# Nanobody changes against a bacterial retroviral aspartyl protease

Target, a bacterial retroviral aspartyl protease (possibly one domain): MRDAQRFSFTEGFDAFGVPDALPQMPLNLIYLGSELEVLALLDTGASVNVLPYNVGLQLGAVWEEQTTSVTLAGNLASVEARGLLVSAQIGNFDPVRLVFAWSQSDEAPLLLGRMNFFLEFDVCFYRSQLIFEVRPKLQNGL

Starting nanobody, numbered sequentially along the chain: QVQLVETGGGLVQPGGSLRLSCTASGFTFEYFPMTWYRQAPGKQRELVAVIRTVGDTTNYTDSVRGRFTISRDNTKNMVYLQMNSLKPEDTAVYYCNVQYIPSWGQGTQVTVSS

Backbone model:
């Protein structure tokens, strides 16, 4: 088990569609034996993790089998979302269970938010060096 | 395993044309927007064009708008970039990419030289 992993900021588009260096992290999503590596934006302003519709379909999730409704804020509020529990492998860390709001929008951002990514990991952003570090929290926060 | 293979690059004179192709596998192609990027020596990789899953929705970086056309063929799992009126500043390695998935091919070299 490593204390921290470093990732680079990478080119993306901000909320206004302007190119910017963003804290986007590769992670391997695992659902019912299917795996997909994705690039997710770390967003402390997001209350929940968000998963785009097409990504959930690629993982083999079935919309009709998910029964927990989730209401998202902002531009995503008009589109239904449902809870989806997905295992995630980040770097060399042990796998973690992440709860996503699986949005019925292919245009949804892929976000890691406060519930529950930032409950499971500490993050340090070094914007001047265009890197960030991710560290799993110790069991029971101690 | 997501794999992306770019072809169609080459040496061309200014004002010439090339058509790039990208073959994609390891994911359900029609679910995902596809993007072309390019990287010139010593520069960061930059976005060139995007095509969305709803057939005809495309967008371009300003420097190529009106000269380049992105298209896709969902039956062949292919995305294309038609490049017309090429300029020396278009010289770069061109990569295709799939939204949300951080997989890259080797790219295809485009060189525009008089």
């Amino acid at each position: 088990m490593r204390d921290a992993q470093r990732f680079s900021f990478t080119e993306g588009f901000d909320a206004f569609g302007v190119p910017d260096a963003l804290p986007q992290m590769p992670l391997n999503l695992i659902y019912l034996g299917s795996e997909l590596e994705v690039l997710a934006l770390l967003d402390t302003g997001a209350s929940v993790n968000v998963l785009p519709y097409n990504v959930g379909l690629q993982l083999g999730a079935v919309w009709e089998e998910q029964t927990t409704s989730v209401t998202l804020a902002g531009n995503l509020a008009s589109v239904e979302a449902r809870g989806l529990l997905v295992s995630a492998q980040i770097g060399n860390f042990d796998p973690v269970r992440l709860v996503f709001a699986w949005s019925q929008s292919d245009e949804a951002p892929l976000l890691l938010g406060r519930m529950n990514f930032f409950l499971e990991f500490d993050v340090c952003f070094y914007r001047s060096q265009l890197i960030f570090e991710v560290r799993p929290k110790l069991q029971n926060g101690l | 395993q997501v794999q992306l293979v770019e072809t169609g690059g080459g040496l061309v004179q200014p004002g010439g044309s090339l058509r790039l192709s990208c073959t994609a596998s390891g994911f359900t192609f029609e679910y995902f927007p596809m993007t072309w990027y390019r990287q010139a020596p010593g520069k960061q990789r930059e976005l060139v064009a995007v095509i969305r899953t709803v057939g005809d929705t495309t967008n371009y970086t300003d420097s190529v708008r009106g000269r380049f056309t992105i298209s896709r063929d969902n039956t062949k799992n292919m995305v294309y970039l038609q490049m017309n009126s090429l300029k020396p500043e278009d010289t770069a390695v061109y990569y295709c990419n799939v939204q949300y998935i951080p997989s890259w091919g080797q790219g295809t070299q485009v060189t525009v030289s008089s």

All structures and binding effects here are computed, not measured.

## Trial 1: P102L

Consider P102L. Relative to the starting design, predicted affinity rises. In binder CDR3, Pro102 rests against target Glu37, Val38 and Leu39. Leucine trades the Leu39 contact for target Pro26 and forms a backbone hydrogen bond with Glu37. Unlike proline, it has a backbone NH to offer this strand, which may explain the gain. This design becomes the template, the best so far.

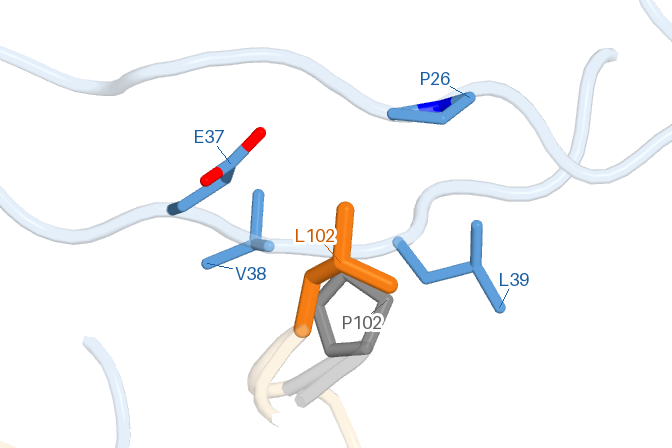
P102L beside target Pro26, Glu37, Val38 and Leu39, with the old side chain gray, the new one orange and target residues blue. Each close-up shows one of several predicted models, with close polar atoms joined by dashes; the text follows the consensus of the predictions, so the two can differ.

## Trial 2: R52Y

If we introduce R52Y, we see looser predicted binding. Arg52 in binder CDR2 lies against target Glu107 and forms a salt bridge with it. Tyrosine makes no lasting target contact, so the lost charge pair is the likely cost. Arginine stays.

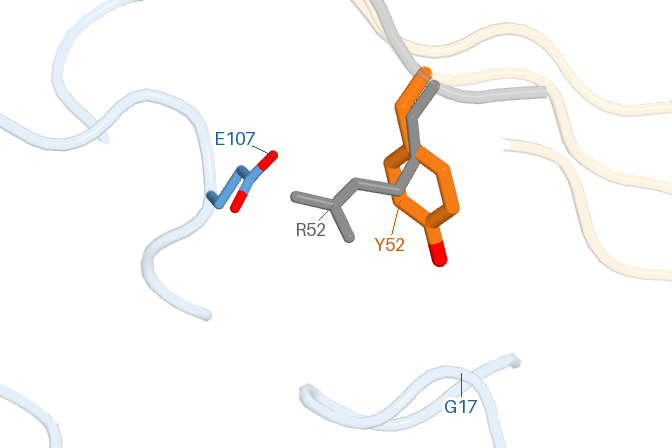
R52Y with target Gly17 and Glu107.

## Trial 3: F32L

With F32L, predicted binding moves sharply downward. Phe32 in binder CDR1 contacts Asn54, Val55 and Gln58 on a target helix. The leucine variant cannot be placed reliably, leaving no contacts to explain the drop. The change is discarded.

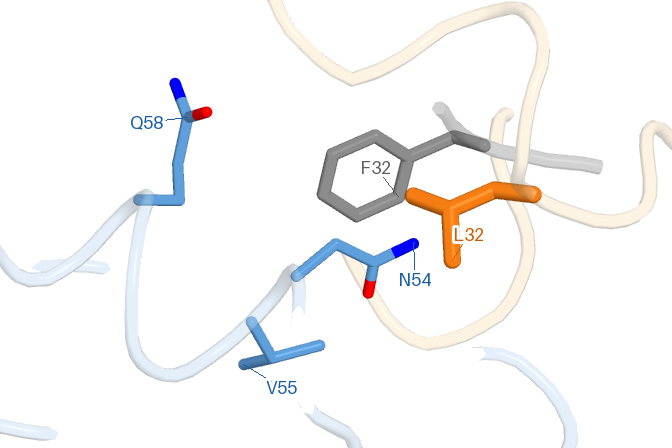
F32L with target Asn54, Val55 and Gln58.

## Trial 4: V54I

Consider V54I. Predicted affinity is about level with the template's. Val54 in binder CDR2 has no persistent target contact. Isoleucine reaches target Glu107, and binder Thr53 gains a hydrogen bond to the same residue. These additions apparently count for little, and valine is kept.

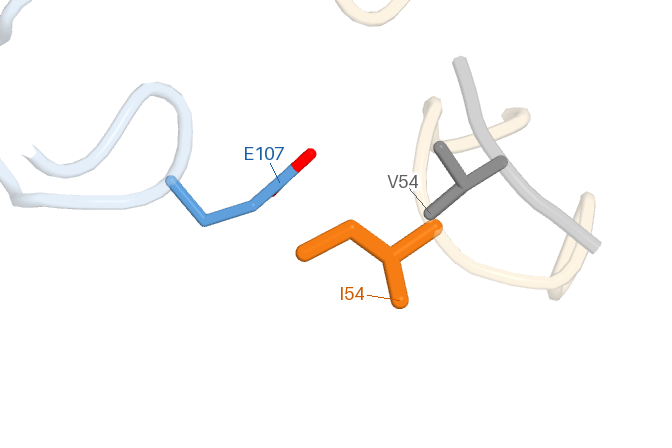
V54I with target Glu107.

## Trial 5: F32S

Introducing F32S gives tighter predicted binding. Of the phenylalanine's target contacts, serine keeps only Asn54. Binder Tyr31 loses its backbone hydrogen bond to Asn54 but settles against target Tyr53 and Leu57, while binder Thr53 gains a hydrogen bond to target Asp106. A small side chain probably lets CDR1 sit better along the helix. Ser32 joins the template.

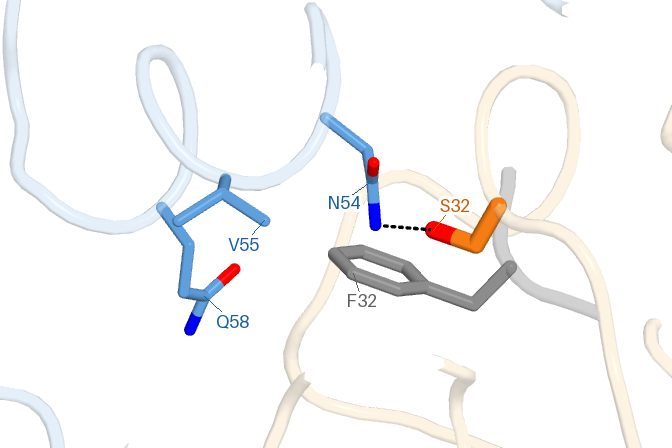
F32S with target Asn54, Val55 and Gln58.

## Trial 6: Y31W

For Y31W, the predicted direction is steeply downward. Tryptophan keeps the tyrosine's CDR1 contacts with target Tyr53 and Leu57 and adds Asp106. However, binder Ser32 leaves target Asn54, and binder Asn59 leaves target Gly17. The larger ring may shift the nanobody's seating. Tyrosine remains.

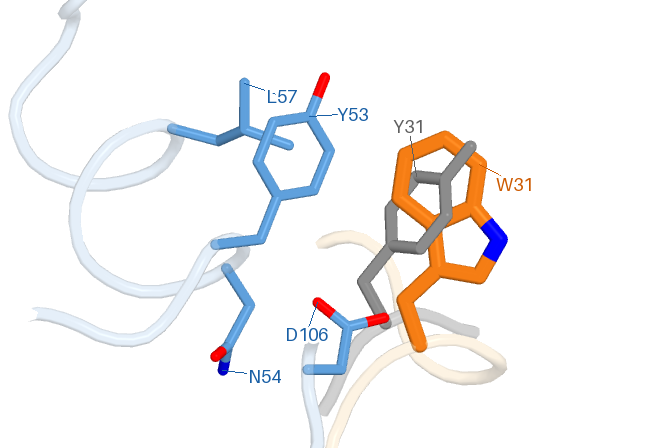
Y31W with target Tyr53, Asn54, Leu57 and Asp106.

## Trial 7: V50S

Consider V50S. Against the template, computed affinity increases. Both valine and serine touch target Phe13 from binder CDR2, and binder Tyr100 regains a contact with target Val55 that went with F32S. Removing a branched hydrophobic group may ease the fit, though the local contacts do not show why. Ser50 is carried forward.

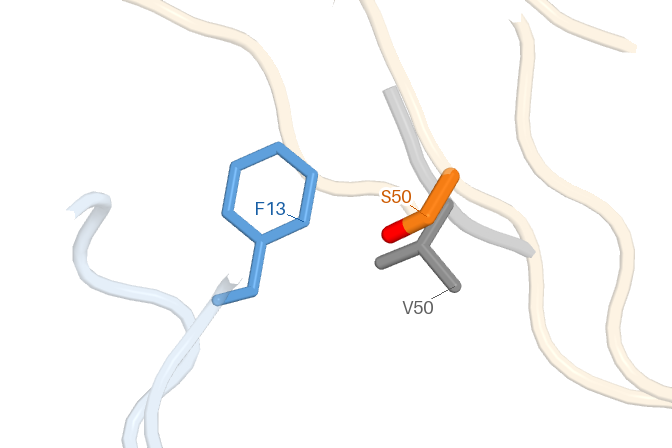
V50S with target Phe13.

## Trial 8: V98T

If we introduce V98T, modelled binding becomes much looser. Val98 in binder CDR3 only grazes target Asn54, and the threonine variant yields no dependable complex. So slight a contact does not explain the loss. Perhaps valine supports the loop in a way its polar counterpart cannot. The template is unchanged.

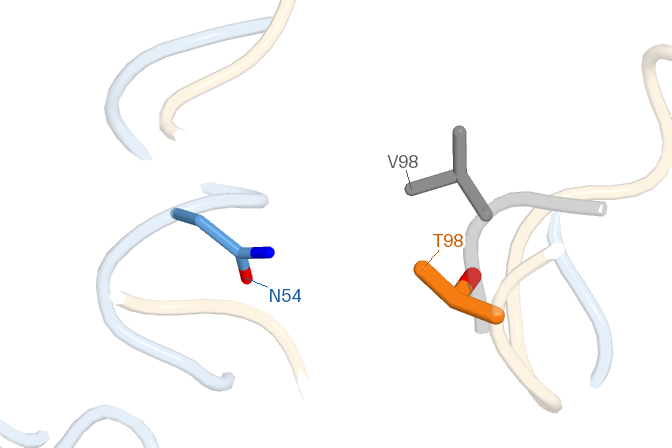
V98T with target Asn54.

## Trial 9: R52L

R52L sends predicted binding far downward. Leucine cannot reproduce the salt bridge from binder Arg52 to target Glu107, and the variant's placement is uncertain. Together with R52Y, this suggests that the position needs arginine's charge and reach. Arg52 is retained.

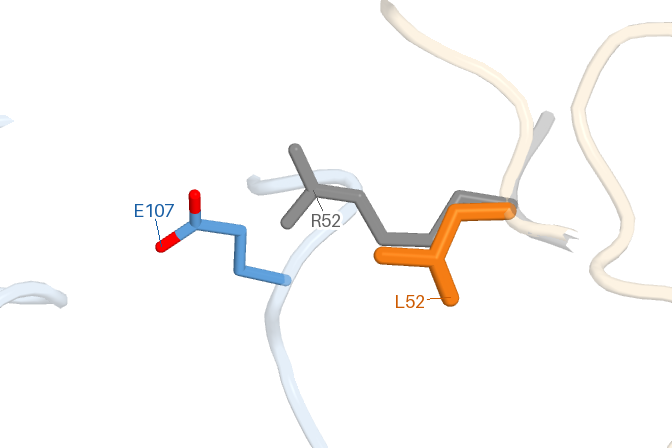
R52L, laid onto the earlier design's pose, with target Glu107.

## Trial 10: I101V

Consider I101V. Expected affinity falls below the template's. Ile101 in binder CDR3 spans target Leu36 and Gln58, whereas the shorter valine reaches only Leu36. Binder Phe27 picks up Gln58, but binder Gly26 loses its backbone hydrogen bond there, and binder Thr28 and Tyr100 lose target Leu57 and Val55 respectively. Isoleucine's extra carbon seems to help bridge strand and helix, and it stays.

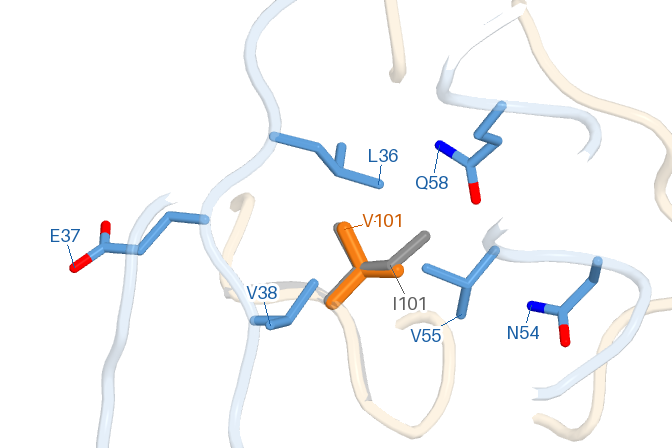
I101V with target Leu36, Glu37, Val38, Asn54, Val55 and Gln58.

## Trial 11: S32L

With S32L introduced, we see far looser predicted binding. Leucine keeps the serine's contact with target Asn54 and adds Val55, but binder Tyr31 comes away from target Tyr53 and Leu57. Bulk here appears to gain a contact at its neighbor's expense. Serine is kept.

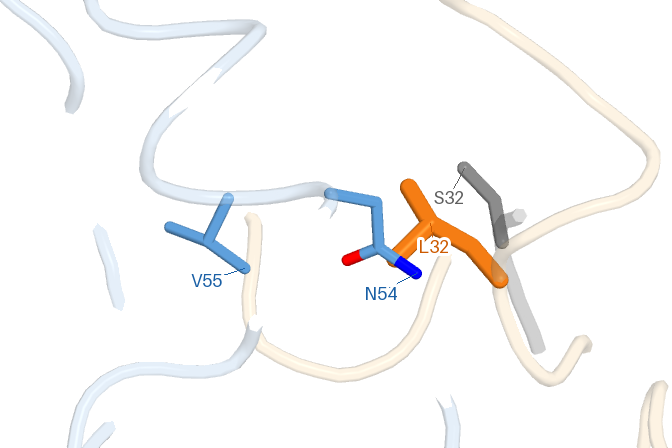
S32L with target Asn54 and Val55.

## Trial 12: Y100R

For Y100R, computed binding heads strongly downward. Tyr100 in binder CDR3 nestles among target Pro52, Val55, Pro109 and Leu110, and its backbone hydrogen-bonds to that of target Leu39. Arginine preserves the bond but, of that nonpolar group, touches only Leu110. A flexible, charged chain probably fills this site poorly compared with an aromatic ring. The change is dropped.

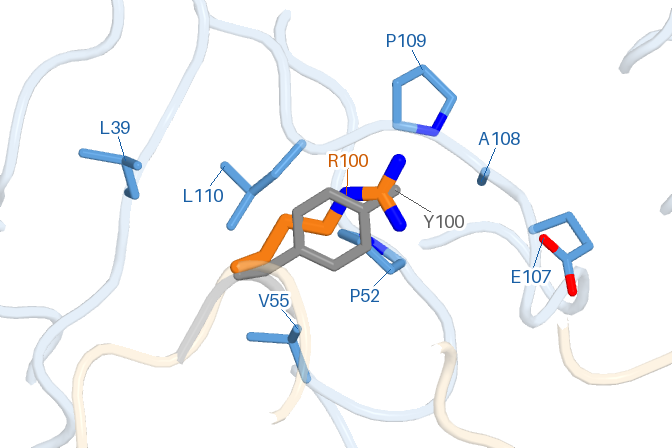
Y100R with target Leu39, Pro52, Val55, Glu107, Ala108, Pro109 and Leu110.

## Trial 13: S50D

Consider S50D. Predicted affinity is essentially unmoved. Aspartate touches target Phe13 just as serine does, and no other contact changes. This CDR2 position seems to accept a small polar side chain, charged or not. The template keeps serine.

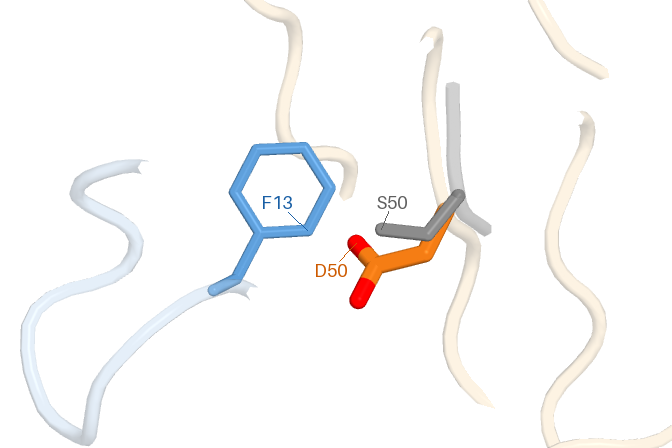
S50D with target Phe13.

## Trial 14: L102T

Introducing L102T gives much weaker predicted binding. In the template, binder Leu102 covers target Pro26, Glu37, Val38 and Leu39 and bonds to the Glu37 backbone. The threonine variant finds no trustworthy binding position. Threonine also has a backbone NH, so a nonpolar side chain probably matters too, something proline and leucine both supply. Leucine remains.

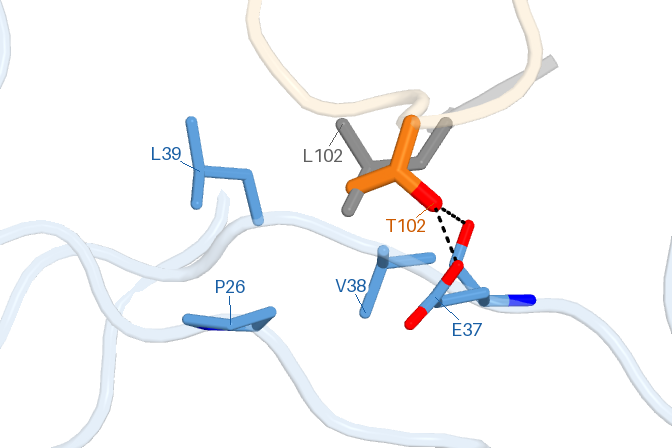
L102T with target Pro26, Glu37, Val38 and Leu39.

## Trial 15: S32F

With S32F, which restores the original residue, predicted binding goes sharply downward. Phenylalanine adds target Val55 to the serine's Asn54 contact, and binder Tyr31 recovers its backbone hydrogen bond to Asn54. Yet Tyr31 loses target Tyr53 and Leu57, and binder Thr28 also loses Leu57. As with leucine, bulk seems to unseat CDR1. Ser32 stays.

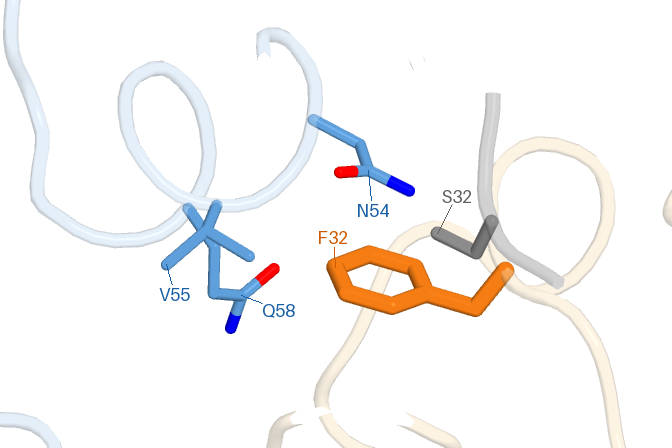
S32F with target Asn54, Val55 and Gln58.

## The best design

The best design carries P102L + F32S + V50S. Its predicted binding is far better than the starting nanobody's, and its interface is modelled with confidence.

Final sequence: QVQLVETGGGLVQPGGSLRLSCTASGFTFEYSPMTWYRQAPGKQRELVASIRTVGDTTNYTDSVRGRFTISRDNTKNMVYLQMNSLKPEDTAVYYCNVQYILSWGQGTQVTVSS

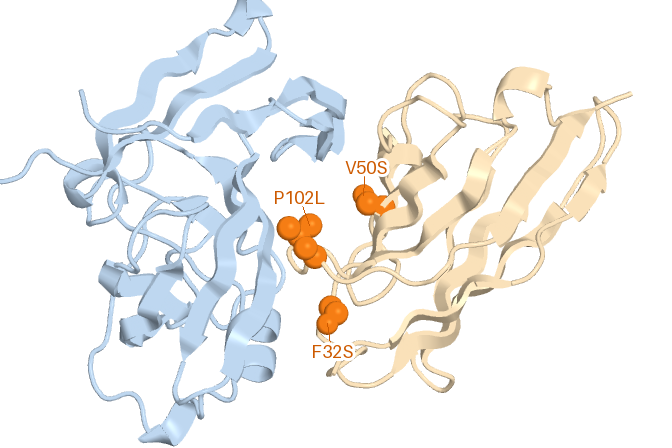
The whole final complex, with the target pale blue, the binder pale orange and side chains that differ from the start as orange spheres.

## What this target wants from a binder

The predictions favor a CDR3 that pairs its backbone with target Glu37 and Leu39 and covers the nearby nonpolar surface. That means aromatic Tyr100, the reach of Ile101 and hydrophobic Leu102 on the binder, with Val98 preserved beside them.

In CDR1, they favor a small residue at 32, which appears to let binder Tyr31 lie against target Tyr53 and Leu57. In CDR2, they favor Arg52 opposite target Glu107 and a small polar residue at 50 beside target Phe13. Binder Leu47 and Asn59 also meet Phe13, but are untested.

The changes to avoid, by these predictions, are leucine or phenylalanine at binder position 32, tryptophan at 31, loss of the charge at 52, threonine at 98 or 102, arginine at 100 and a shorter side chain at 101. Extra contacts alone, as at binder positions 31, 32 and 54, do not ensure better predicted binding.